# Fitting a nanobody to a DUF960 family protein

A binding site that mixes hydrophobic and charged groups poses a chemical problem: a partner must cover the oily surface without stripping water from charges it cannot satisfy. This DUF960 family protein from Vagococcus presented such a site, with helical valines and leucines lying among glutamates and lysines, next to a strand.

Target sequence: MFKNQDKRFITKGIDMRIPKEIQVVCWQLVDNLVKEKEVEVDYLQIFEFEKHQEEKLLITHRQEEPEYQKTYELKLEESIVNFDVSKLWLIDDGENQTMLLPTEY

Starting nanobody (VHH, 119 residues): EVQLVESGGGLVQAGGSLRLFCAASGFNFSDSVFAWLRQAPGKRREWVALIIHSENTLYAKSVKDRFTISRDNAKNTVSLQMNSLKPEDTAIYFCAKLDLDDTIISFSWGQGTQVTVSS

The predicted pose of the binder on its target:
Amino acid sequence: MFKNQDKRFITKGIDMRIPKEIQVVCWQLVDNLVKEKEVEVDYLQIFEFEKHQEEKLLITHRQEEPEYQKTYELKLEESIVNFDVSKLWLIDDGENQTMLLPTEY
Amino acid sequence: EVQLVESGGGLVQAGGSLRLFCAASGFNFSDSVFAWLRQAPGKRREWVALIIHSENTLYAKSVKDRFTISRDNAKNTVSLQMNSLKPEDTAIYFCAKLDLDDTIISFSWGQGTQVTVSS
Repeated sequence: MFKNQDKRFITKGIDMRIPKEIQVVCWQLVDNLVKEKEVEVDYLQIFEFEKHQEEKLLITHRQEEPEYQKTYELKLEESIVNFDVSKLWLIDDGENQTMLLPTEY
Repeated sequence: EVQLVESGGGLVQAGGSLRLFCAASGFNFSDSVFAWLRQAPGKRREWVALIIHSENTLYAKSVKDRFTISRDNAKNTVSLQMNSLKPEDTAIYFCAKLDLDDTIISFSWGQGTQVTVSS
């Protein structure tokens, strides 16, 4: 899962609402999970965002089967941590890898 | 110990070209994601181009087909070729790198290099 980086797409909702910095971070965290082989990588990767004061963003990367969860702290000098989305998904359907909002599924 | 040093900026006439360079040290270059950003006077810093460790690239709409980001893993350099320059491209250009240290995510930035495009 998530091995072919040439087949990566984003939806209109992601393009309009998620800063490029956050998109890049999410793709990189999936790539790290694939590279490290700590767990079998599930087709659905879930990213949850929690604003911790105006300077810090907590990013929780998780999957359901096998269960995996890791929380990261991101500090940015810009106010891009104020975007209004709390969750996004990455889905590998065997042909394409897509970043989308849960409401776009 | 991460160091990013931009160079290649200067004054150029509209329609001209410049090539920016970013010398990188203090980390594993080939595993890293790099970007060029720019900041015009009185404006927010904006993303210009991205290059990932598999050499996939993304561009801002305003620079697509005019700018090309590239990397040289042997020389630990990231480059930005800028063609068909316009006065609105006038800005300080920054090289950036994504850092991931266990659970801490940050971006490292260089000092920037000035690009001025005269009409």

All structures and binding effects described here were predicted by computation, not measured. Residues are numbered sequentially along each chain, rather than by an antibody scheme. Each variant was made from the working design, the best one up to that point.

## Asp102Leu+Thr103Leu+Ile104Arg+Phe107Met

With these four CDR3 substitutions, the variant was expected to be a much weaker binder than the starting design. Originally, Asp102 formed a salt bridge with target Lys70, Thr103 and Ile104 lay along the target strand, and Phe107 rested against target Glu21, Val25 and Leu76. The variant could not be placed reliably, leaving the cause unresolved.

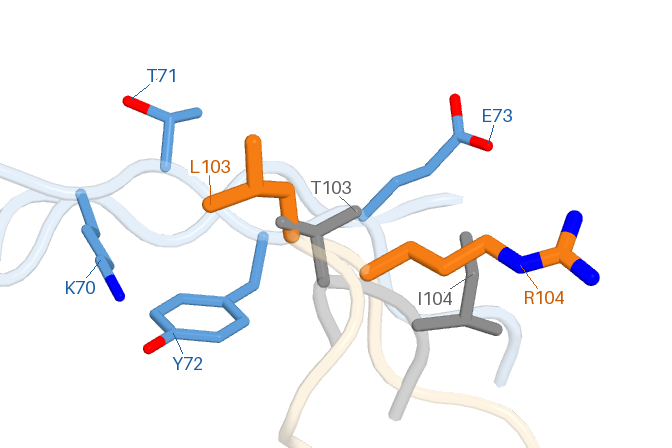
Thr103Leu and Ile104Arg beside target Lys70 to Glu73, with old side chains gray, new ones orange and target residues blue. Each close-up shows one of several predicted models, with close polar atoms joined by dashes; some don't hold up in repeat predictions, and the text doesn't count them.

## His53Tyr+Phe107Gln

This pair was expected to give a weaker binder and was set aside. In CDR2, position 53 exchanged a hydrogen bond to target Gln5 for packing against target Asp31. Gln107 still reached target Leu76 but no longer covered Glu21 or Val25, suggesting that an amide replaced the ring poorly.

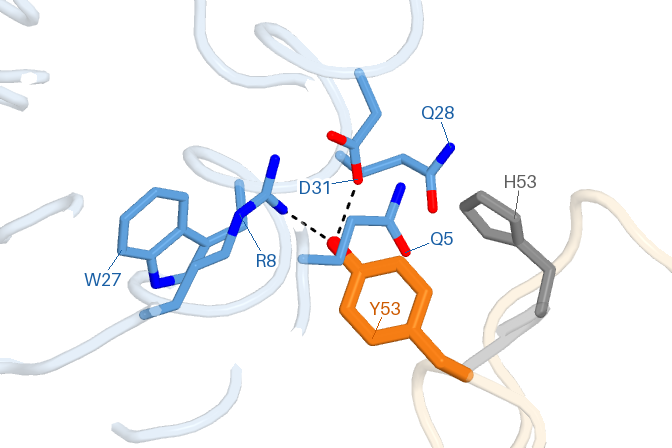
His53Tyr near target Gln5, Trp27 and Asp31.

## Ser54His+Ile105Glu

A much weaker binder was expected here, so the starting design stayed. Ser54 in CDR2 had no consistent partner, whereas Ile105 nestled among target Val25, Leu29, Tyr72 and Leu74. No dependable binding geometry emerged, but burying a carboxylate in such hydrophobic surroundings would probably be costly.

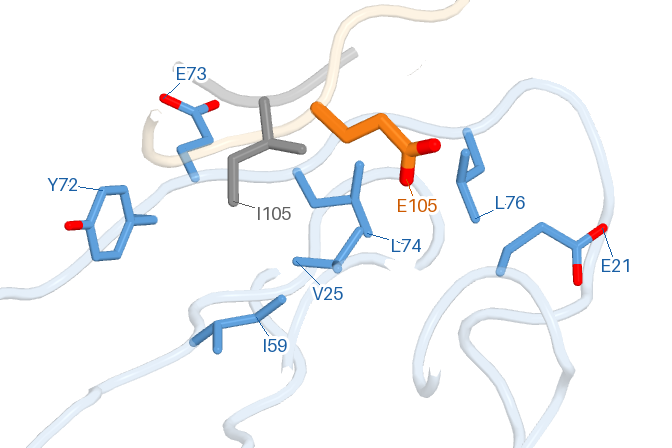
Ile105Glu, overlaid on the earlier design's pose, with target Val25, Tyr72 and Leu74.

## Val33Ser+Ile52Leu+Ser54Gly+Leu58Tyr

This variant was expected to be a stronger binder and became the working design. In CDR1, Val33 had only grazed target Val24 and Gln28, while Ser33 hydrogen-bonded to Gln28 through both backbone and side chain. In CDR2, Ile52 had brushed target Gln5, while Leu52 packed against target Trp27. Gly54 and Tyr58 made only slight contact. The new bonds and packing plausibly outweighed losses at binder His53 and Ile105, though no substitution was tested alone.

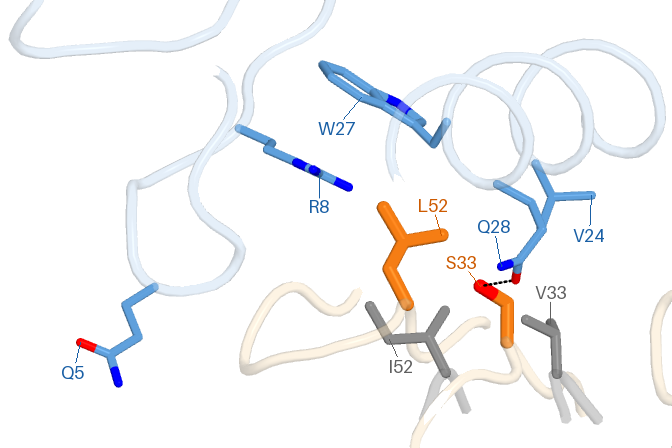
Ile52Leu and Val33Ser with target Val24, Trp27 and Gln28.

## Asn28Val+Leu98Ile+Leu100Ser+Ile105His

Against the new working design, this combination was expected to be a far weaker binder. Binder Asn28 had no stable contact, but Leu98, Leu100 and Ile105 in CDR3 together covered target Val25, Gln28, Tyr72 and Leu74. Polar serine and histidine may have disrupted that cluster, although the modelled complex was too uncertain to show it.

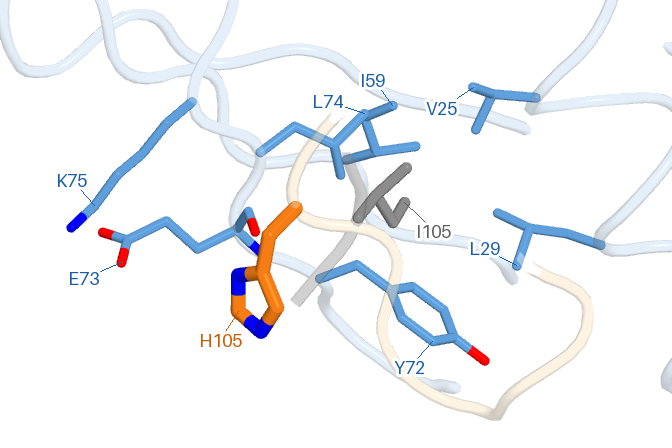
Ile105His among target Val25, Leu29, Tyr72 and Leu74.

## Leu52Glu+Thr103Ser+Phe107Ile

These substitutions were also expected to make a much weaker binder. Leu52 had leaned on target Trp27, Thr103 on target Tyr72, and Phe107 on the target helix. Adding a charge, removing a methyl group and losing a ring could each have weakened packing, but there was no trustworthy pose to distinguish them.

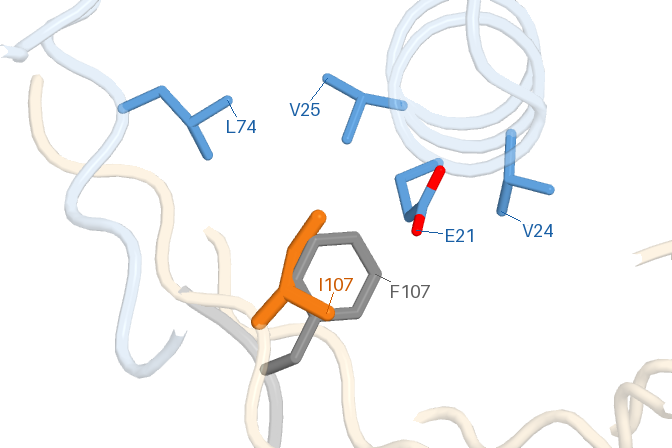
Phe107Ile beside target Glu21, Val24 and Val25.

## Ser33Asp+Ser106Asp

The two aspartates were expected to yield a weaker binder and were not kept. Asp33 lost both hydrogen bonds to target Gln28, a plausible cost. Position 106 in CDR3 only skimmed target Leu74 in either form, although neighbouring Ile105 lost a backbone hydrogen bond to target Lys75.

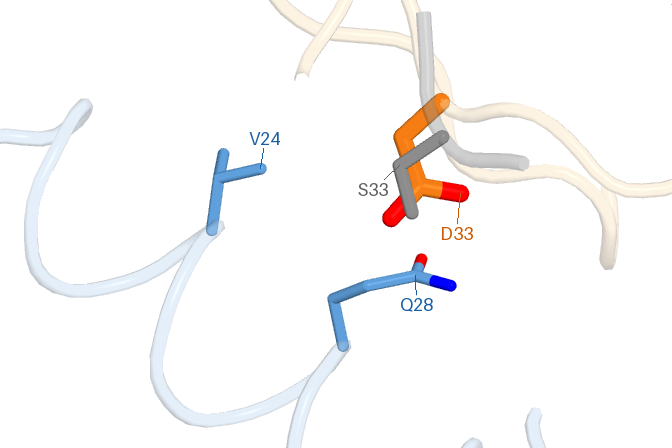
Ser33Asp with target Val24 and Gln28.

## His53Pro+Glu55Gly

This CDR2 pair was expected to produce a stronger binder and was carried forward. His53 had packed against target Asp31, which Pro53 merely brushed, and binder position 55 went from no regular contact to grazing target Asn4. The contacts did not explain the gain; rigid proline and flexible glycine may have suited the loop's turn.

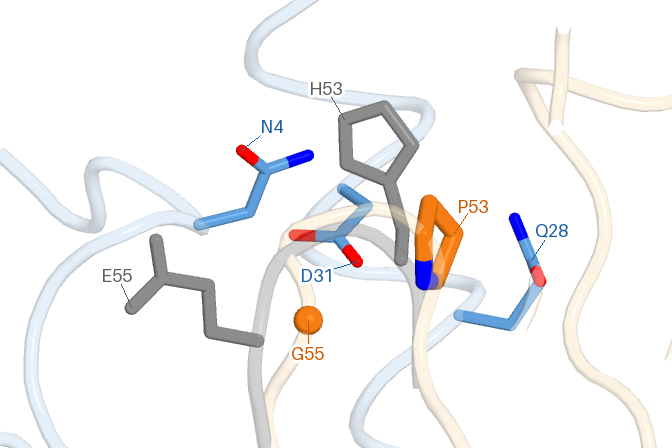
His53Pro and Glu55Gly near target Asn4, Gln28 and Asp31.

## Asp102Gly+Phe107Trp

A stronger binder was again expected, and both substitutions entered the working design. Gly102 gave up the salt bridge to target Lys70, and Trp107 retained packing against target Val24 but not Glu21. Elsewhere, binder Leu52 and Tyr58 gained contact with Val24, and Tyr58 hydrogen-bonded to target Trp27. The benefit may therefore have come indirectly, through better seating of CDR2.

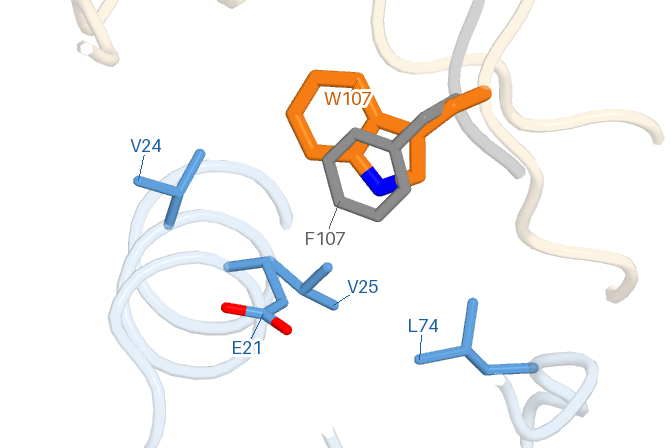
Phe107Trp beside target Glu21, Val24 and Val25.

## Ser32Asn+Leu50Lys

This variant was expected to be a much weaker binder. Binder position 32 in CDR1 remained marginal, while Lys50 in CDR2 kept leucine's contact with target Val24 and also reached Glu21, without forming a salt bridge. An unpaired charge beside valine may have been the penalty. Binder Asn56 and Tyr58 also lost hydrogen bonds, although others appeared.

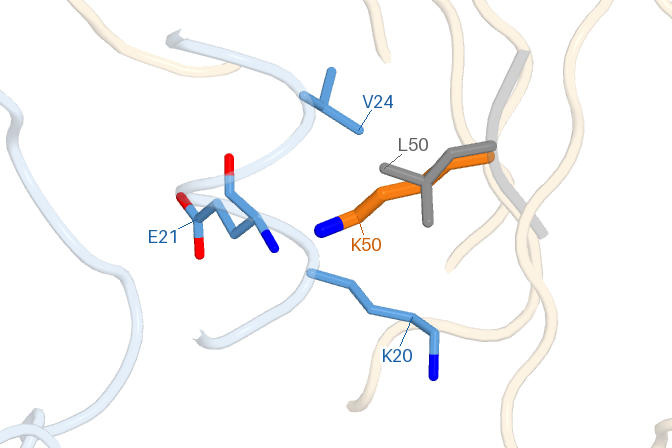
Leu50Lys with target Lys20, Glu21 and Val24.

## Ser33Asn+Asn56Thr+Ile104Pro

Together, these were expected to give a far weaker binder. Asn56 in CDR2 had hydrogen-bonded to the backbone of target Asp6 and Arg8, whereas Thr56 scarcely reached target Gln5. Asn33 kept only the side-chain bond to target Gln28, and Pro104 touched more of the target strand. The whole pose shifted, so the damage may have been distributed.

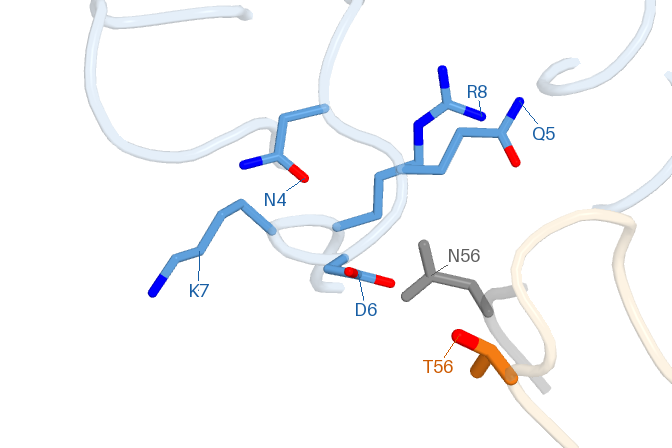
Asn56Thr alongside target Asn4 to Arg8.

## Leu50Phe+Leu100Ile

This pair was expected to bind about as well as the working design, which stayed unchanged. Phe50 extended its packing from target Val24 to Lys20 and Glu21, and Ile100 from target Tyr72 to Gln28 and Leu29. Meanwhile, CDR2 traded contacts with target Asp6 and Arg8 for bonds to Gln5. Gains and losses may have cancelled.

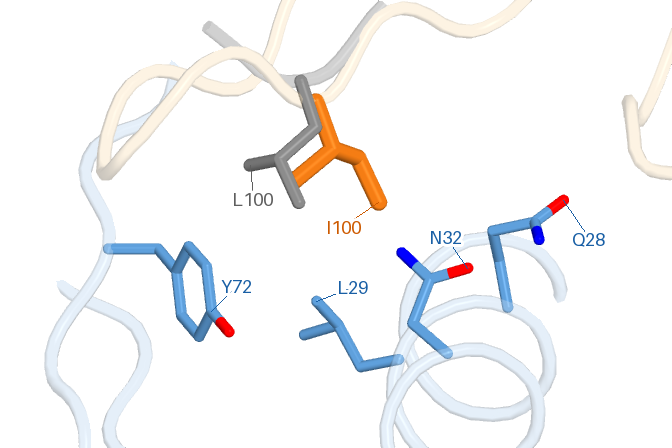
Leu100Ile among target Gln28, Leu29 and Tyr72.

## Asp31Thr+Ser33Arg+Leu50Gln+Leu52Phe

A much weaker binder was expected from this set. Binder Thr31 lost aspartate's salt bridge to target Lys35. Arg33 formed one with target Asp31, but lost the bonds to target Gln28 and approached the like charge of target Arg8. Gln50 and Phe52 gave up the leucines' packing on target Val24 and Trp27. One new ion pair apparently could not repay these costs.

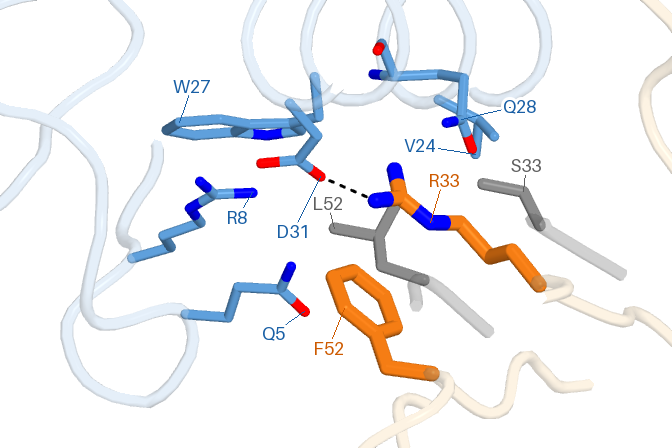
Ser33Arg and Leu52Phe with target Arg8, Trp27, Gln28 and Asp31.

## Leu52Ile+Leu100Met

These two substitutions were expected to make a far weaker binder, despite their conservative chemistry. Met100 kept target Tyr72 and added Leu29, while Ile52 kept target Val24 but lost Trp27. Binder Tyr58 also lost its bond to Trp27. Branching nearer the backbone may have fitted position 52 poorly, though methionine's contribution could not be separated.

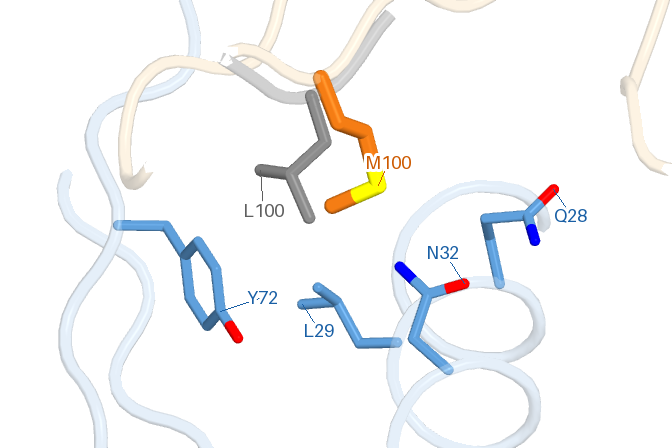
Leu100Met near target Gln28, Leu29 and Tyr72.

## Phe34Met+Leu100Ile+Ile104Arg

This variant was expected to be a stronger binder and replaced the working design. Ile100 again added target Gln28 and Leu29 to its contact with Tyr72. Arg104 largely withdrew from target Glu73, and position 34 in CDR1 had no lasting contact in either form. Framework Leu37 and Trp47 newly met target Glu77. Broader packing may have helped, but Leu100Ile had also appeared in a neutral variant and could not take sole credit.

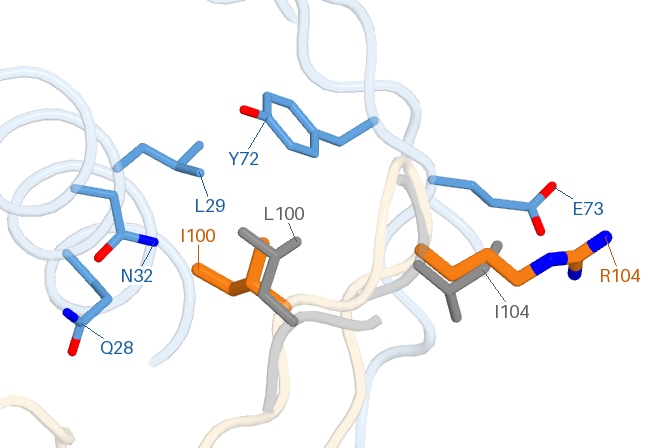
Leu100Ile and Ile104Arg with target Gln28, Leu29, Tyr72 and Glu73.

## Asp31His+Tyr59Glu+Thr103His+Ile105Trp

This combination was expected to be a much weaker binder and was dropped. Binder Asp31 had paired with target Lys35, Tyr59 had grazed target Lys20, and Thr103 and Ile105 had bonded to the target strand's backbone. Tryptophan may have been too bulky at 105, but no reliable placement supported a firm explanation.

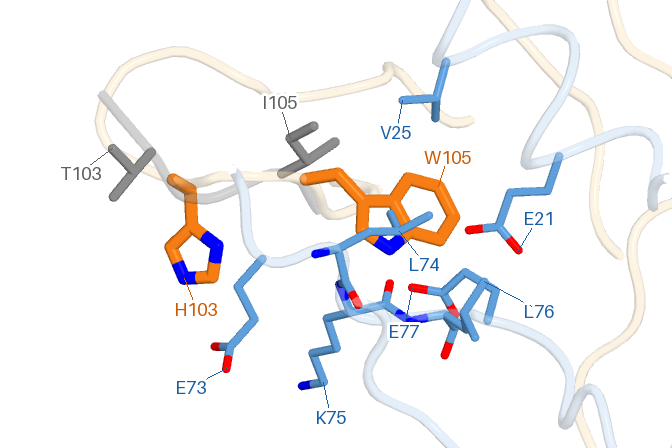
Ile105Trp and Thr103His, overlaid on the earlier design's pose, with target Val25, Glu73 and Leu74.

## The resulting design

The best design overall carried Val33Ser+Phe34Met+Ile52Leu+His53Pro+Ser54Gly+Glu55Gly+Leu58Tyr+Leu100Ile+Asp102Gly+Ile104Arg+Phe107Trp. It was expected to be a much stronger binder than the start, and its interface was predicted with confidence.

Final sequence: EVQLVESGGGLVQAGGSLRLFCAASGFNFSDSSMAWLRQAPGKRREWVALILPGGNTYYAKSVKDRFTISRDNAKNTVSLQMNSLKPEDTAIYFCAKLDIDGTRISWSWGQGTQVTVSS

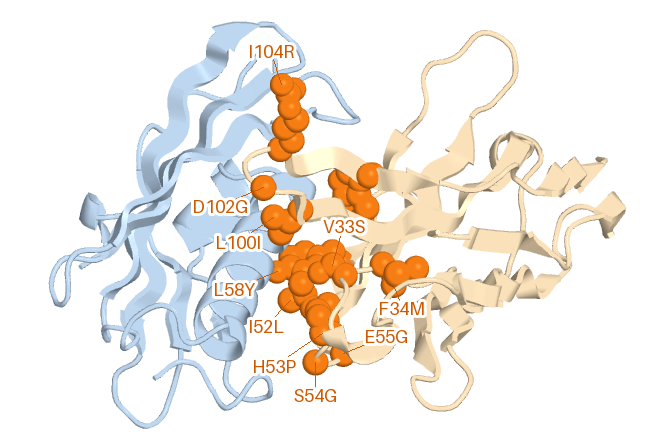
The final complex, with the target pale blue, the binder pale orange and side chains that differ from the start as orange spheres.

## What this target wants from a binder

The predictions favored a CDR3 that paired with the target strand while covering the adjacent helix. Thr103 and Ile105 supplied backbone hydrogen bonds, and aliphatic Leu98, Ile100 and Ile105 covered target Val25, Leu29, Tyr72 and Leu74. Every variant that lacked a reliable pose had altered position 103 or 105, though always alongside other changes.

Around target Val24 and Trp27, the predictions favored a hydrophobic residue at binder position 50, leucine at 52 and tyrosine at 58, with proline and glycines in the intervening turn. Small, neutral Ser33 suited target Gln28, and acidic binder Asp31 suited target Lys35. Aromatic Trp47 and Trp107 hydrogen-bonded to target Glu21, while framework Arg44 and Arg45 paired with target Glu55 and Glu77. The original salt bridge to target Lys70 appeared dispensable.

Although drawn from combined substitutions, the predictions argued against charge at binder positions 33, 50, 52 and 105, bulky rings at 105, and loss of the aromatic ring at 107.